Biochemist: The target is the anti-sigma factor antagonist from Saccharothrix: MVDPVAGVTATITLHRSVSVVVVRGEVDAATVPVVHTALSAELDRHPRRLVVDLTGVEFIDPTGLRLLADTTQRGERSGTAVAVSASHLAVLRPMRLTGLDQAMTVRGSVDEAVTELLARRSG

The starting nanobody, numbered sequentially along its chain, is: QVQLQESGGGLVQAGGSLRLSCKASGITLSKYLTTWYRQAPGKERELVALIGKDGDTYTVDSVKGRFTISRDNVQNTVYLEMNNLKPEDTAVYYCNAENFIRSLQYWGQGTQVTVSS

Predicted structure:
């Protein structure tokens, strides 16, 4: 049973052979270490592609946004193409406010994000 | 040298109003996400309101309708207009400016707001 108090979960899975870190709950200064641990563990495996799935996230503050920016920068340095899936305005609006929506690949679902990352090789 | 300077705090009666200012030098605030945080004694620092590069805003539910964040690009200053103040709004208020793409972040030293009943 997951703790019903405000918190976060981050789990690693595969979708169509692409690494996906599925985040659920609220991402803020208190919860970001959980997400950071999952993202770092997956990036350390040096996948070609990574989706950060935020479709289950209902709130993200500047600390969480900083983690997304850092994850993308780390991926660029290590050859991992990173995309974000998000559909809730609670994530999309903060990404727009900071300009991260212009600096990162953002799609409305995991499947759309995976499709985008896979398409970059099929040309 | 980058500096964020908060001002406008003070002692006010419950139901009163204050306007906080965060004036920047060394950076242009319209290129940053500017955030007001507050921290009451013995509490964690918490988000209050923020204003984005394009001027769009967000305010947490506990102060929505009472606090308004805005930016004056000519004066390079972000404001927090605080109305209908309550004792639970008592805290040190901090200004933060962050550019997430360049990984740059700056803090002010804070301004005290005290709301008496």
């Amino acid at each position: 049973m997951v703790d019903p108090v405000a918190g976060v979960t981050a789990t690693i899975t595969l979708h169509r052979s692409v690494s996906v870190v599925v985040v659920r709950g609220e991402v803020d200064a208190a919860t970001v270490p959980v997400v950071h641990t999952a993202l770092s563990a997956e990036l350390d495996r040096h996948p070609r592609r990574l989706v950060v799935d935020l479709t289950g996230v209902e709130f993200i503050d500047p600390t969480g946004l900083r983690l997304l920016a850092d994850t993308t920068q780390r991926g660029e340095r290590s050859g991992t193409a990173v995309a974000v899936s998000a559909s809730h305005l609670a994530v999309l609006r903060p990404m727009r406010l900071t300009g991260l929506d212009q600096a990162m690949t953002v799609r409305g679902s995991v499947d759309e994000a995976v499709t985008e990352l896979l398409a970059r090789r099929s040309g | 040298q980058v500096q964020l300077q908060e001002s406008g705090g003070g002692l006010v009666q419950a139901g009163g109003s204050l306007r906080l200012s965060c004036k920047a030098s060394g950076i242009t605030l319209s290129k940053y996400l500017t955030t007001w945080y507050r921290q009451a004694p013995g509490k964690e620092r918490e988000l209050v309101a923020l204003i984005g590069k394009d001027g769009d805003t967000y305010t947490v539910d506990s102060v929505k309708g009472r606090f308004t964040i805005s930016r004056d690009n000519v004066q390079n200053t972000v404001y927090l207009e605080m109305n209908n103040l309550k004792p639970e709004d008592t805290a040190v208020y901090y200004c933060n400016a962050e550019n997430f793409i360049r990984s740059l972040q700056y803090w002010g030293q804070g301004t005290q707001v005290t709301v008496s009943s």

Structural biologist: Every structure and outcome here is computed, and none is measured.

Biochemist: The first candidate has histidine in place of Ser103, a CDR3 residue that only grazes the target's Asp70 and Gln73. Does that disrupt association?

Structural biologist: No, predicted association is greatly promoted, and this becomes the reference. His103 rests against the target's Ala69 and Gln73 and hydrogen-bonds to Asp70 and Gln73, although the binder's Ile101 loses its backbone bond to Gln73. Histidine probably reaches polar partners that serine is too short for.

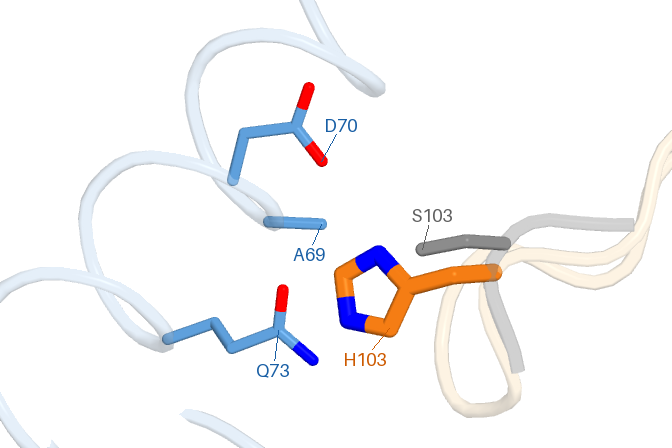
Histidine (orange) in place of Ser103 (gray), with the target's Ala69, Asp70 and Gln73 in blue. Only one of the repeated predictions is pictured each time, with dashes for its possible hydrogen bonds; only those that persist from model to model count as bonds in the text.

Biochemist: Take arginine in place of Leu50, alanine in place of Thr57 and arginine in place of Phe100. On the target, Leu50 touches Pro62, Thr57 makes a backbone hydrogen bond with Arg93, and Phe100 contacts Pro62, Leu65, Arg66, Thr98 and Leu100. Does this undermine the reference?

Structural biologist: Yes, severely, in the prediction, and no reliable binding arrangement emerges. Positive charges may suit that largely nonpolar patch poorly, but no single change can be blamed.

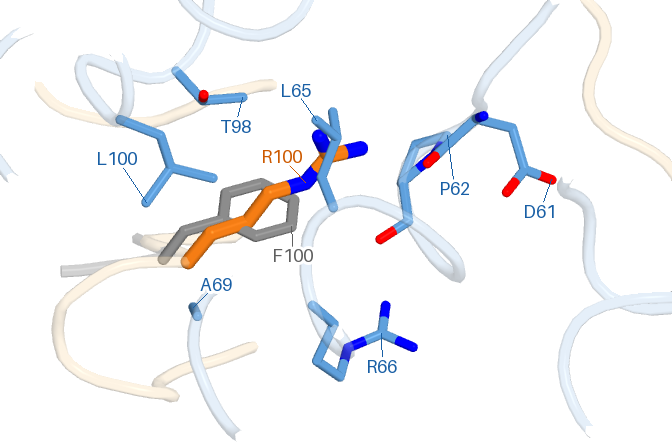
Arginine in place of Phe100, overlaid on the earlier pose, near the target's Pro62, Leu65, Arg66 and Leu100.

Biochemist: Consider methionine in place of Gly52, serine in place of Lys53 and tyrosine in place of His103. Gly52 brushes the target's Leu97, Lys53 bonds backbone to backbone with Leu97 and touches Thr98, and His103 bonds to Asp70 and Gln73. Assess whether these damage binding.

Structural biologist: They do; predicted binding suffers badly. The complex cannot be modelled with confidence, so the contacts offer no explanation.

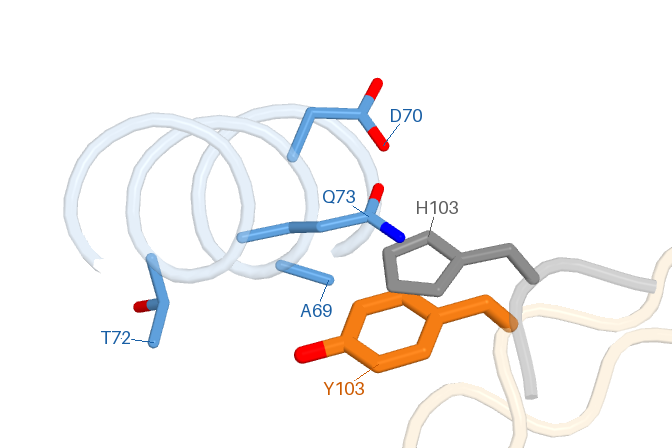
Tyrosine in place of His103, near the target's Ala69, Asp70, Thr72 and Gln73.

Biochemist: Asp54, in CDR2, has no lasting target contact. Does proline in its place disrupt association?

Structural biologist: Yes, modelled association is disrupted. Pro54 does touch the target's Leu97, but its ring restricts the backbone, which may strain this loop.

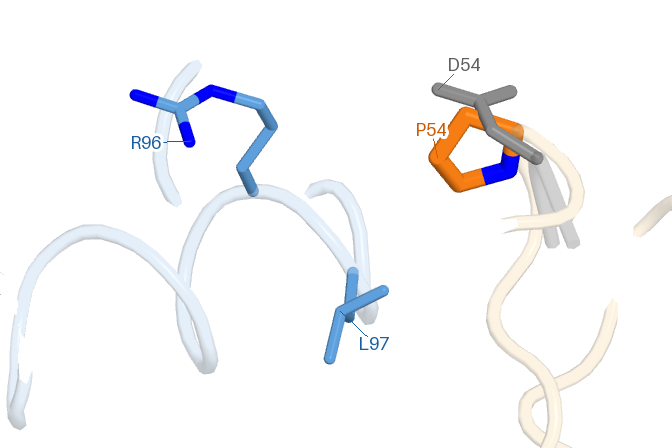
Proline in place of Asp54, beside the target's Arg96 and Leu97.

Biochemist: Does tyrosine in place of His103 alone, at the target's Ala69, Asp70 and Gln73, undermine what the reference does well?

Structural biologist: Yes, it is predicted to undermine it greatly. Tyrosine still lies against Ala69 and Gln73, but the hydrogen bonds vanish. The site apparently needs well-placed polar atoms as well as a ring.

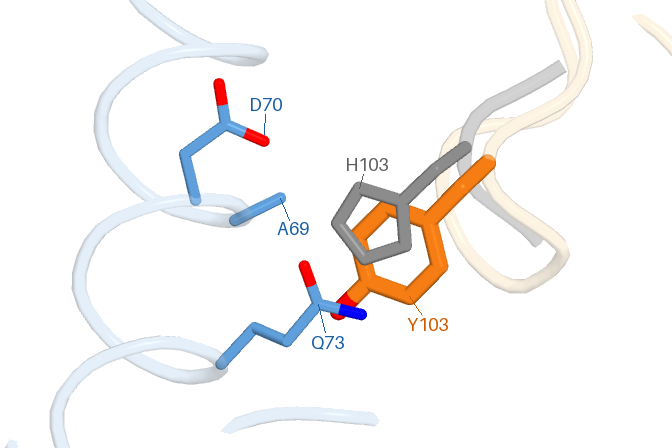
Tyrosine in place of His103, with the target's Ala69, Asp70 and Gln73.

Biochemist: Phe100 sits among the target's Pro62, Leu65, Arg66, Thr98 and Leu100. Assess whether tyrosine in its place damages binding.

Structural biologist: It does; computed binding suffers heavily. Tyrosine keeps those neighbors, adds the target's Ala69 and hydrogen-bonds to the backbone of Pro62, so the contacts don't explain the loss. Perhaps burying a hydroxyl costs more than that bond repays.

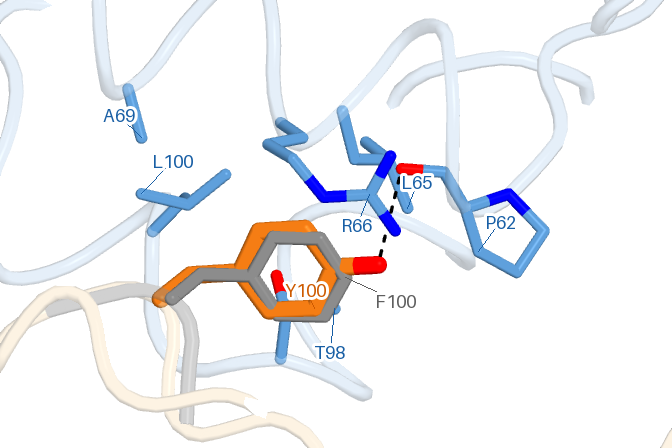
Tyrosine in place of Phe100, among the target's Pro62, Leu65, Arg66, Ala69, Thr98 and Leu100.

Biochemist: Does tyrosine in place of Gly52, which just brushes the target's Leu97, disrupt association?

Structural biologist: No, predicted association is promoted, giving a new reference. Tyr52 lies across the target's Pro94, Leu97 and Thr98, and the binder's Asp56 gains a salt bridge to Arg93. The backbone hydrogen bonds involving Lys53 and Thr57 go, as does Leu33's contact with Thr98. Covering nonpolar surface and pairing charges seem to outweigh those losses.

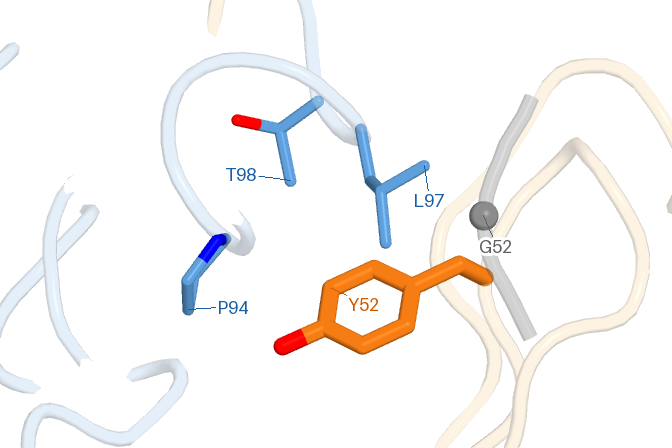
Tyrosine in place of Gly52, with the target's Pro94, Leu97 and Thr98.

Biochemist: Leu33, in CDR1, touches the target's Pro62. Does isoleucine in its place undermine the reference?

Structural biologist: Yes, by a wide predicted margin. Ile33 meets the target's Thr98 instead, while the binder's Leu47 picks up Pro62. The two side chains are equally large, so branching closer to the backbone probably spoils the fit.

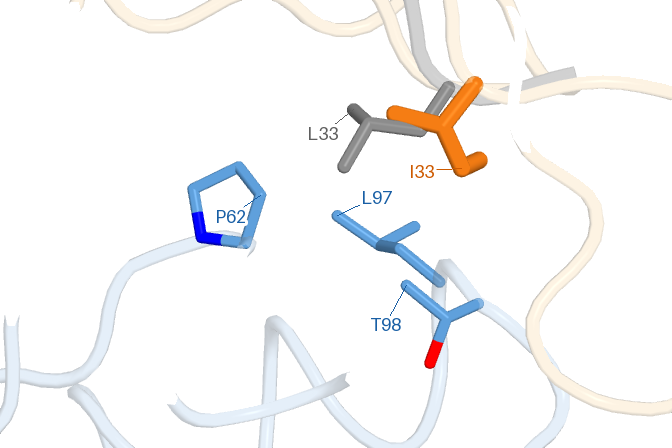
Isoleucine in place of Leu33, near the target's Pro62, Leu97 and Thr98.

Biochemist: Now take valine in place of Leu33, arginine in place of Lys53 and aspartate in place of Glu98. The old residues meet the target's Pro62, Thr98 and Arg66 respectively, the last through a salt bridge. Assess whether this damages binding.

Structural biologist: It does; predicted binding falls steeply, and the nanobody's placement becomes uncertain. Valine branches like isoleucine, and aspartate may fall short of Arg66, but these effects cannot be separated.

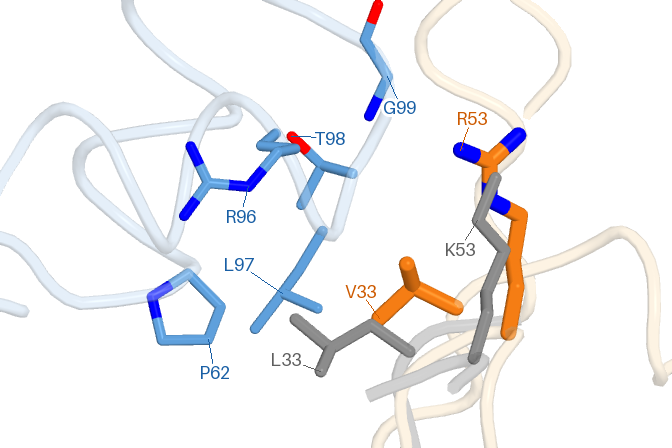
Arginine in place of Lys53 and valine in place of Leu33, near the target's Pro62, Leu97 and Thr98.

Biochemist: In the current reference, Asp54 touches the target's Leu97. Does glycine in its place disrupt association?

Structural biologist: No, modelled association is promoted, and this becomes the reference. Gly54 makes no persistent contact, and the binder's Ile101 loses touch with the target's Gly99, so contacts don't account for it. Given the proline result, this loop may benefit from backbone freedom.

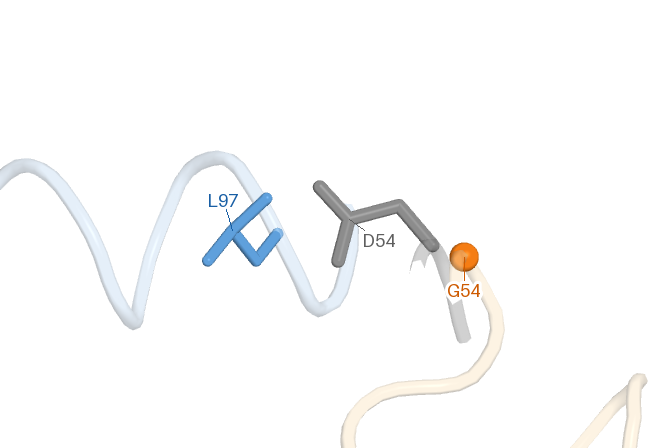
Glycine in place of Asp54, beside the target's Leu97.

Biochemist: Ile101 leans on the target's Leu100. Does glutamate in its place undermine the reference?

Structural biologist: Yes, it is predicted to undermine it. Glu101 touches the target's Gly99 instead, while the binder's Lys53 regains contact with Thr98. A carboxylate is probably a poor partner for this nonpolar spot.

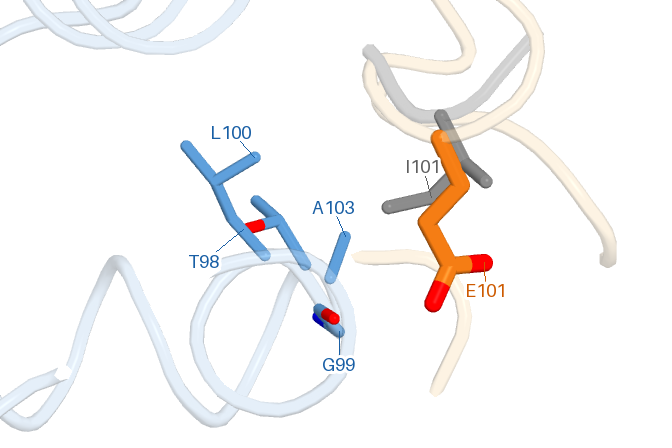
Glutamate in place of Ile101, near the target's Gly99, Leu100 and Ala103.

Biochemist: Asp56 forms a salt bridge with the target's Arg93 and touches Leu97. Assess whether glutamate in its place damages binding.

Structural biologist: It doesn't; predicted binding is about stable, and the reference keeps aspartate. Glutamate preserves both interactions and also lies along Arg93, suggesting that either length of acid serves.

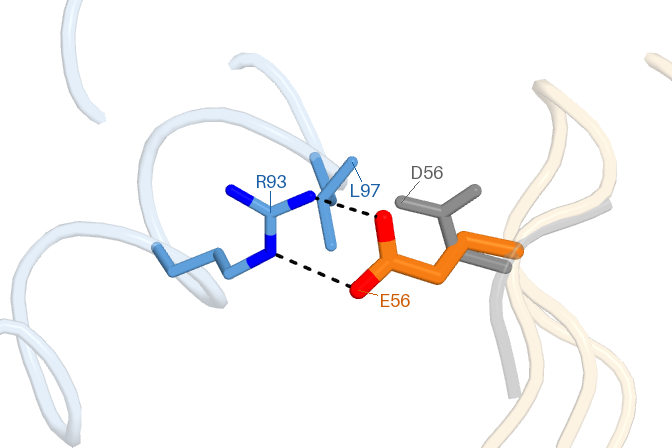
Glutamate in place of Asp56, with the target's Arg93 and Leu97.

Biochemist: Does asparagine in place of Asp56, beside the same Arg93 and Leu97, disrupt association?

Structural biologist: Yes, computed association is disrupted. Asparagine retains Leu97 but loses the salt bridge. It is nearly the same shape as aspartate, which points to the charge as what matters.

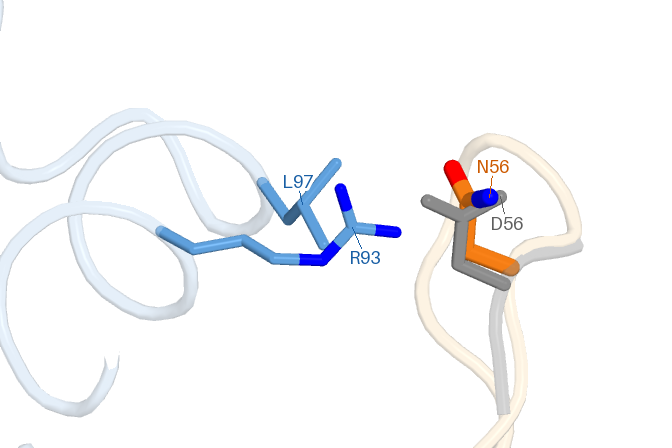
Asparagine in place of Asp56, with the target's Arg93 and Leu97.

Biochemist: Does tryptophan in place of Asp56 undermine what the reference does there?

Structural biologist: Yes, the prediction is far poorer. Tryptophan presses against the target's Arg93 and Leu97 but cannot form a salt bridge, and its bulk may add a further penalty.

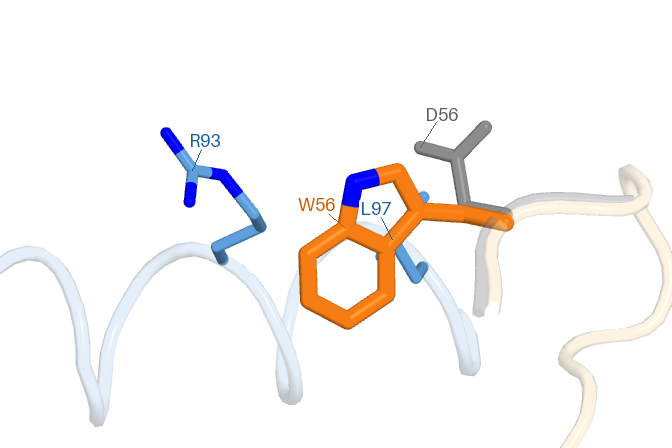
Tryptophan in place of Asp56, with the target's Arg93 and Leu97.

Biochemist: Consider serine in place of Tyr58, valine in place of Ile101 and arginine in place of Gln105. On the target, Tyr58 touches Phe59, Ile101 touches Leu100, and Gln105 hydrogen-bonds to Arg66. Assess whether these damage binding.

Structural biologist: They don't; predicted binding improves, and the reference takes all three. Ser58 has no lasting contact, Val101 meets the target's Leu100 and Ala103, and the binder's Lys53 touches Thr98. Arg105 lies against the target's Arg66 despite their like charges. Valine's fit might help, but no change can be credited alone.

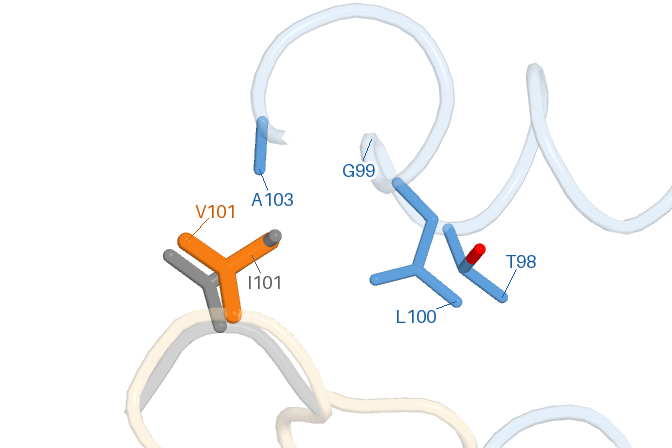
Valine in place of Ile101, near the target's Thr98, Gly99, Leu100 and Ala103.

Biochemist: Tyr52 covers the target's Pro94, Leu97 and Thr98. Does threonine in its place disrupt association?

Structural biologist: Yes, predicted association is strongly disrupted. Threonine keeps Leu97 and Thr98 but misses Pro94. Elsewhere, Lys53 leaves the target's Thr98, Val101 leaves Leu100, and His103 loses its bond to Asp70, while the binder's Leu47 and Phe100 gain Pro62 and Ala69 respectively. The large ring may help seat the whole nanobody.

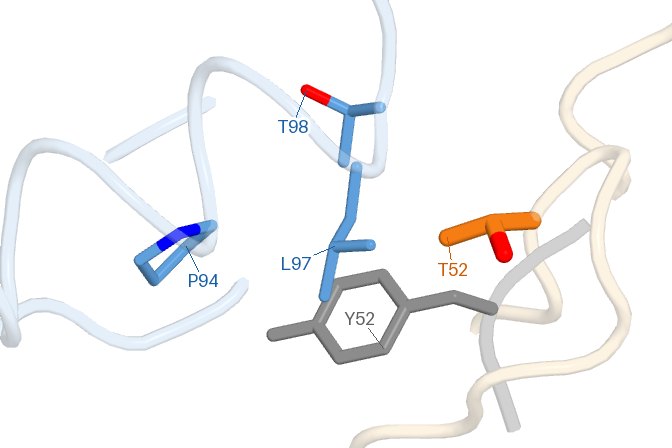
Threonine in place of Tyr52, with the target's Pro94, Leu97 and Thr98.

Biochemist: Which design comes out best overall?

Structural biologist: The one carrying Tyr52, Gly54, Ser58, Val101, His103 and Arg105. Its interface is confidently modelled, and it is predicted to bind far better than the starting nanobody.

Its sequence is: QVQLQESGGGLVQAGGSLRLSCKASGITLSKYLTTWYRQAPGKERELVALIYKGGDTSTVDSVKGRFTISRDNVQNTVYLEMNNLKPEDTAVYYCNAENFVRHLRYWGQGTQVTVSS

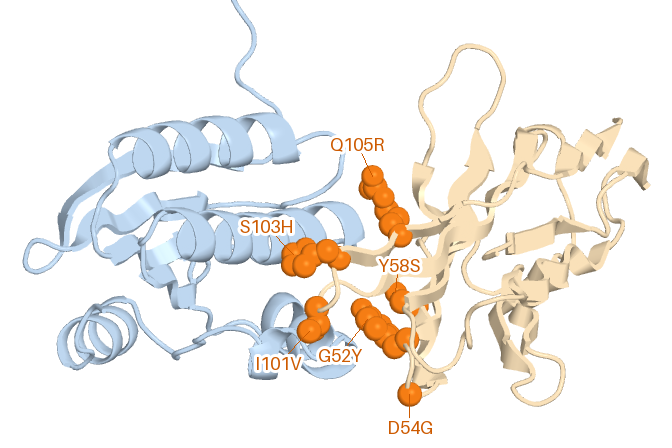
The final complex, with the target pale blue, the binder pale orange and side chains that differ from the start as orange spheres.

Biochemist: What does this target want from a binder?

Structural biologist: The predictions favor nonpolar coverage of its helical surface, supported by specific polar pairs. That means phenylalanine at binder position 100, among the target's Pro62, Leu65 and Leu100; leucine at 33, against Pro62; tyrosine at 52, across Pro94, Leu97 and Thr98; and a nonpolar residue at 101, beside Leu100. They also favor histidine at 103 for Asp70 and Gln73, an acid at 56 for Arg93, and glycine at 54. The binder's Leu50 and Glu98 keep their contacts with Pro62 and Arg66, though neither is changed alone.

They argue against tyrosine at 100 or 103, isoleucine at 33, a small residue at 52, proline at 54, an uncharged residue at 56 and an acid at 101. Extra contacts alone do not guarantee better predicted binding.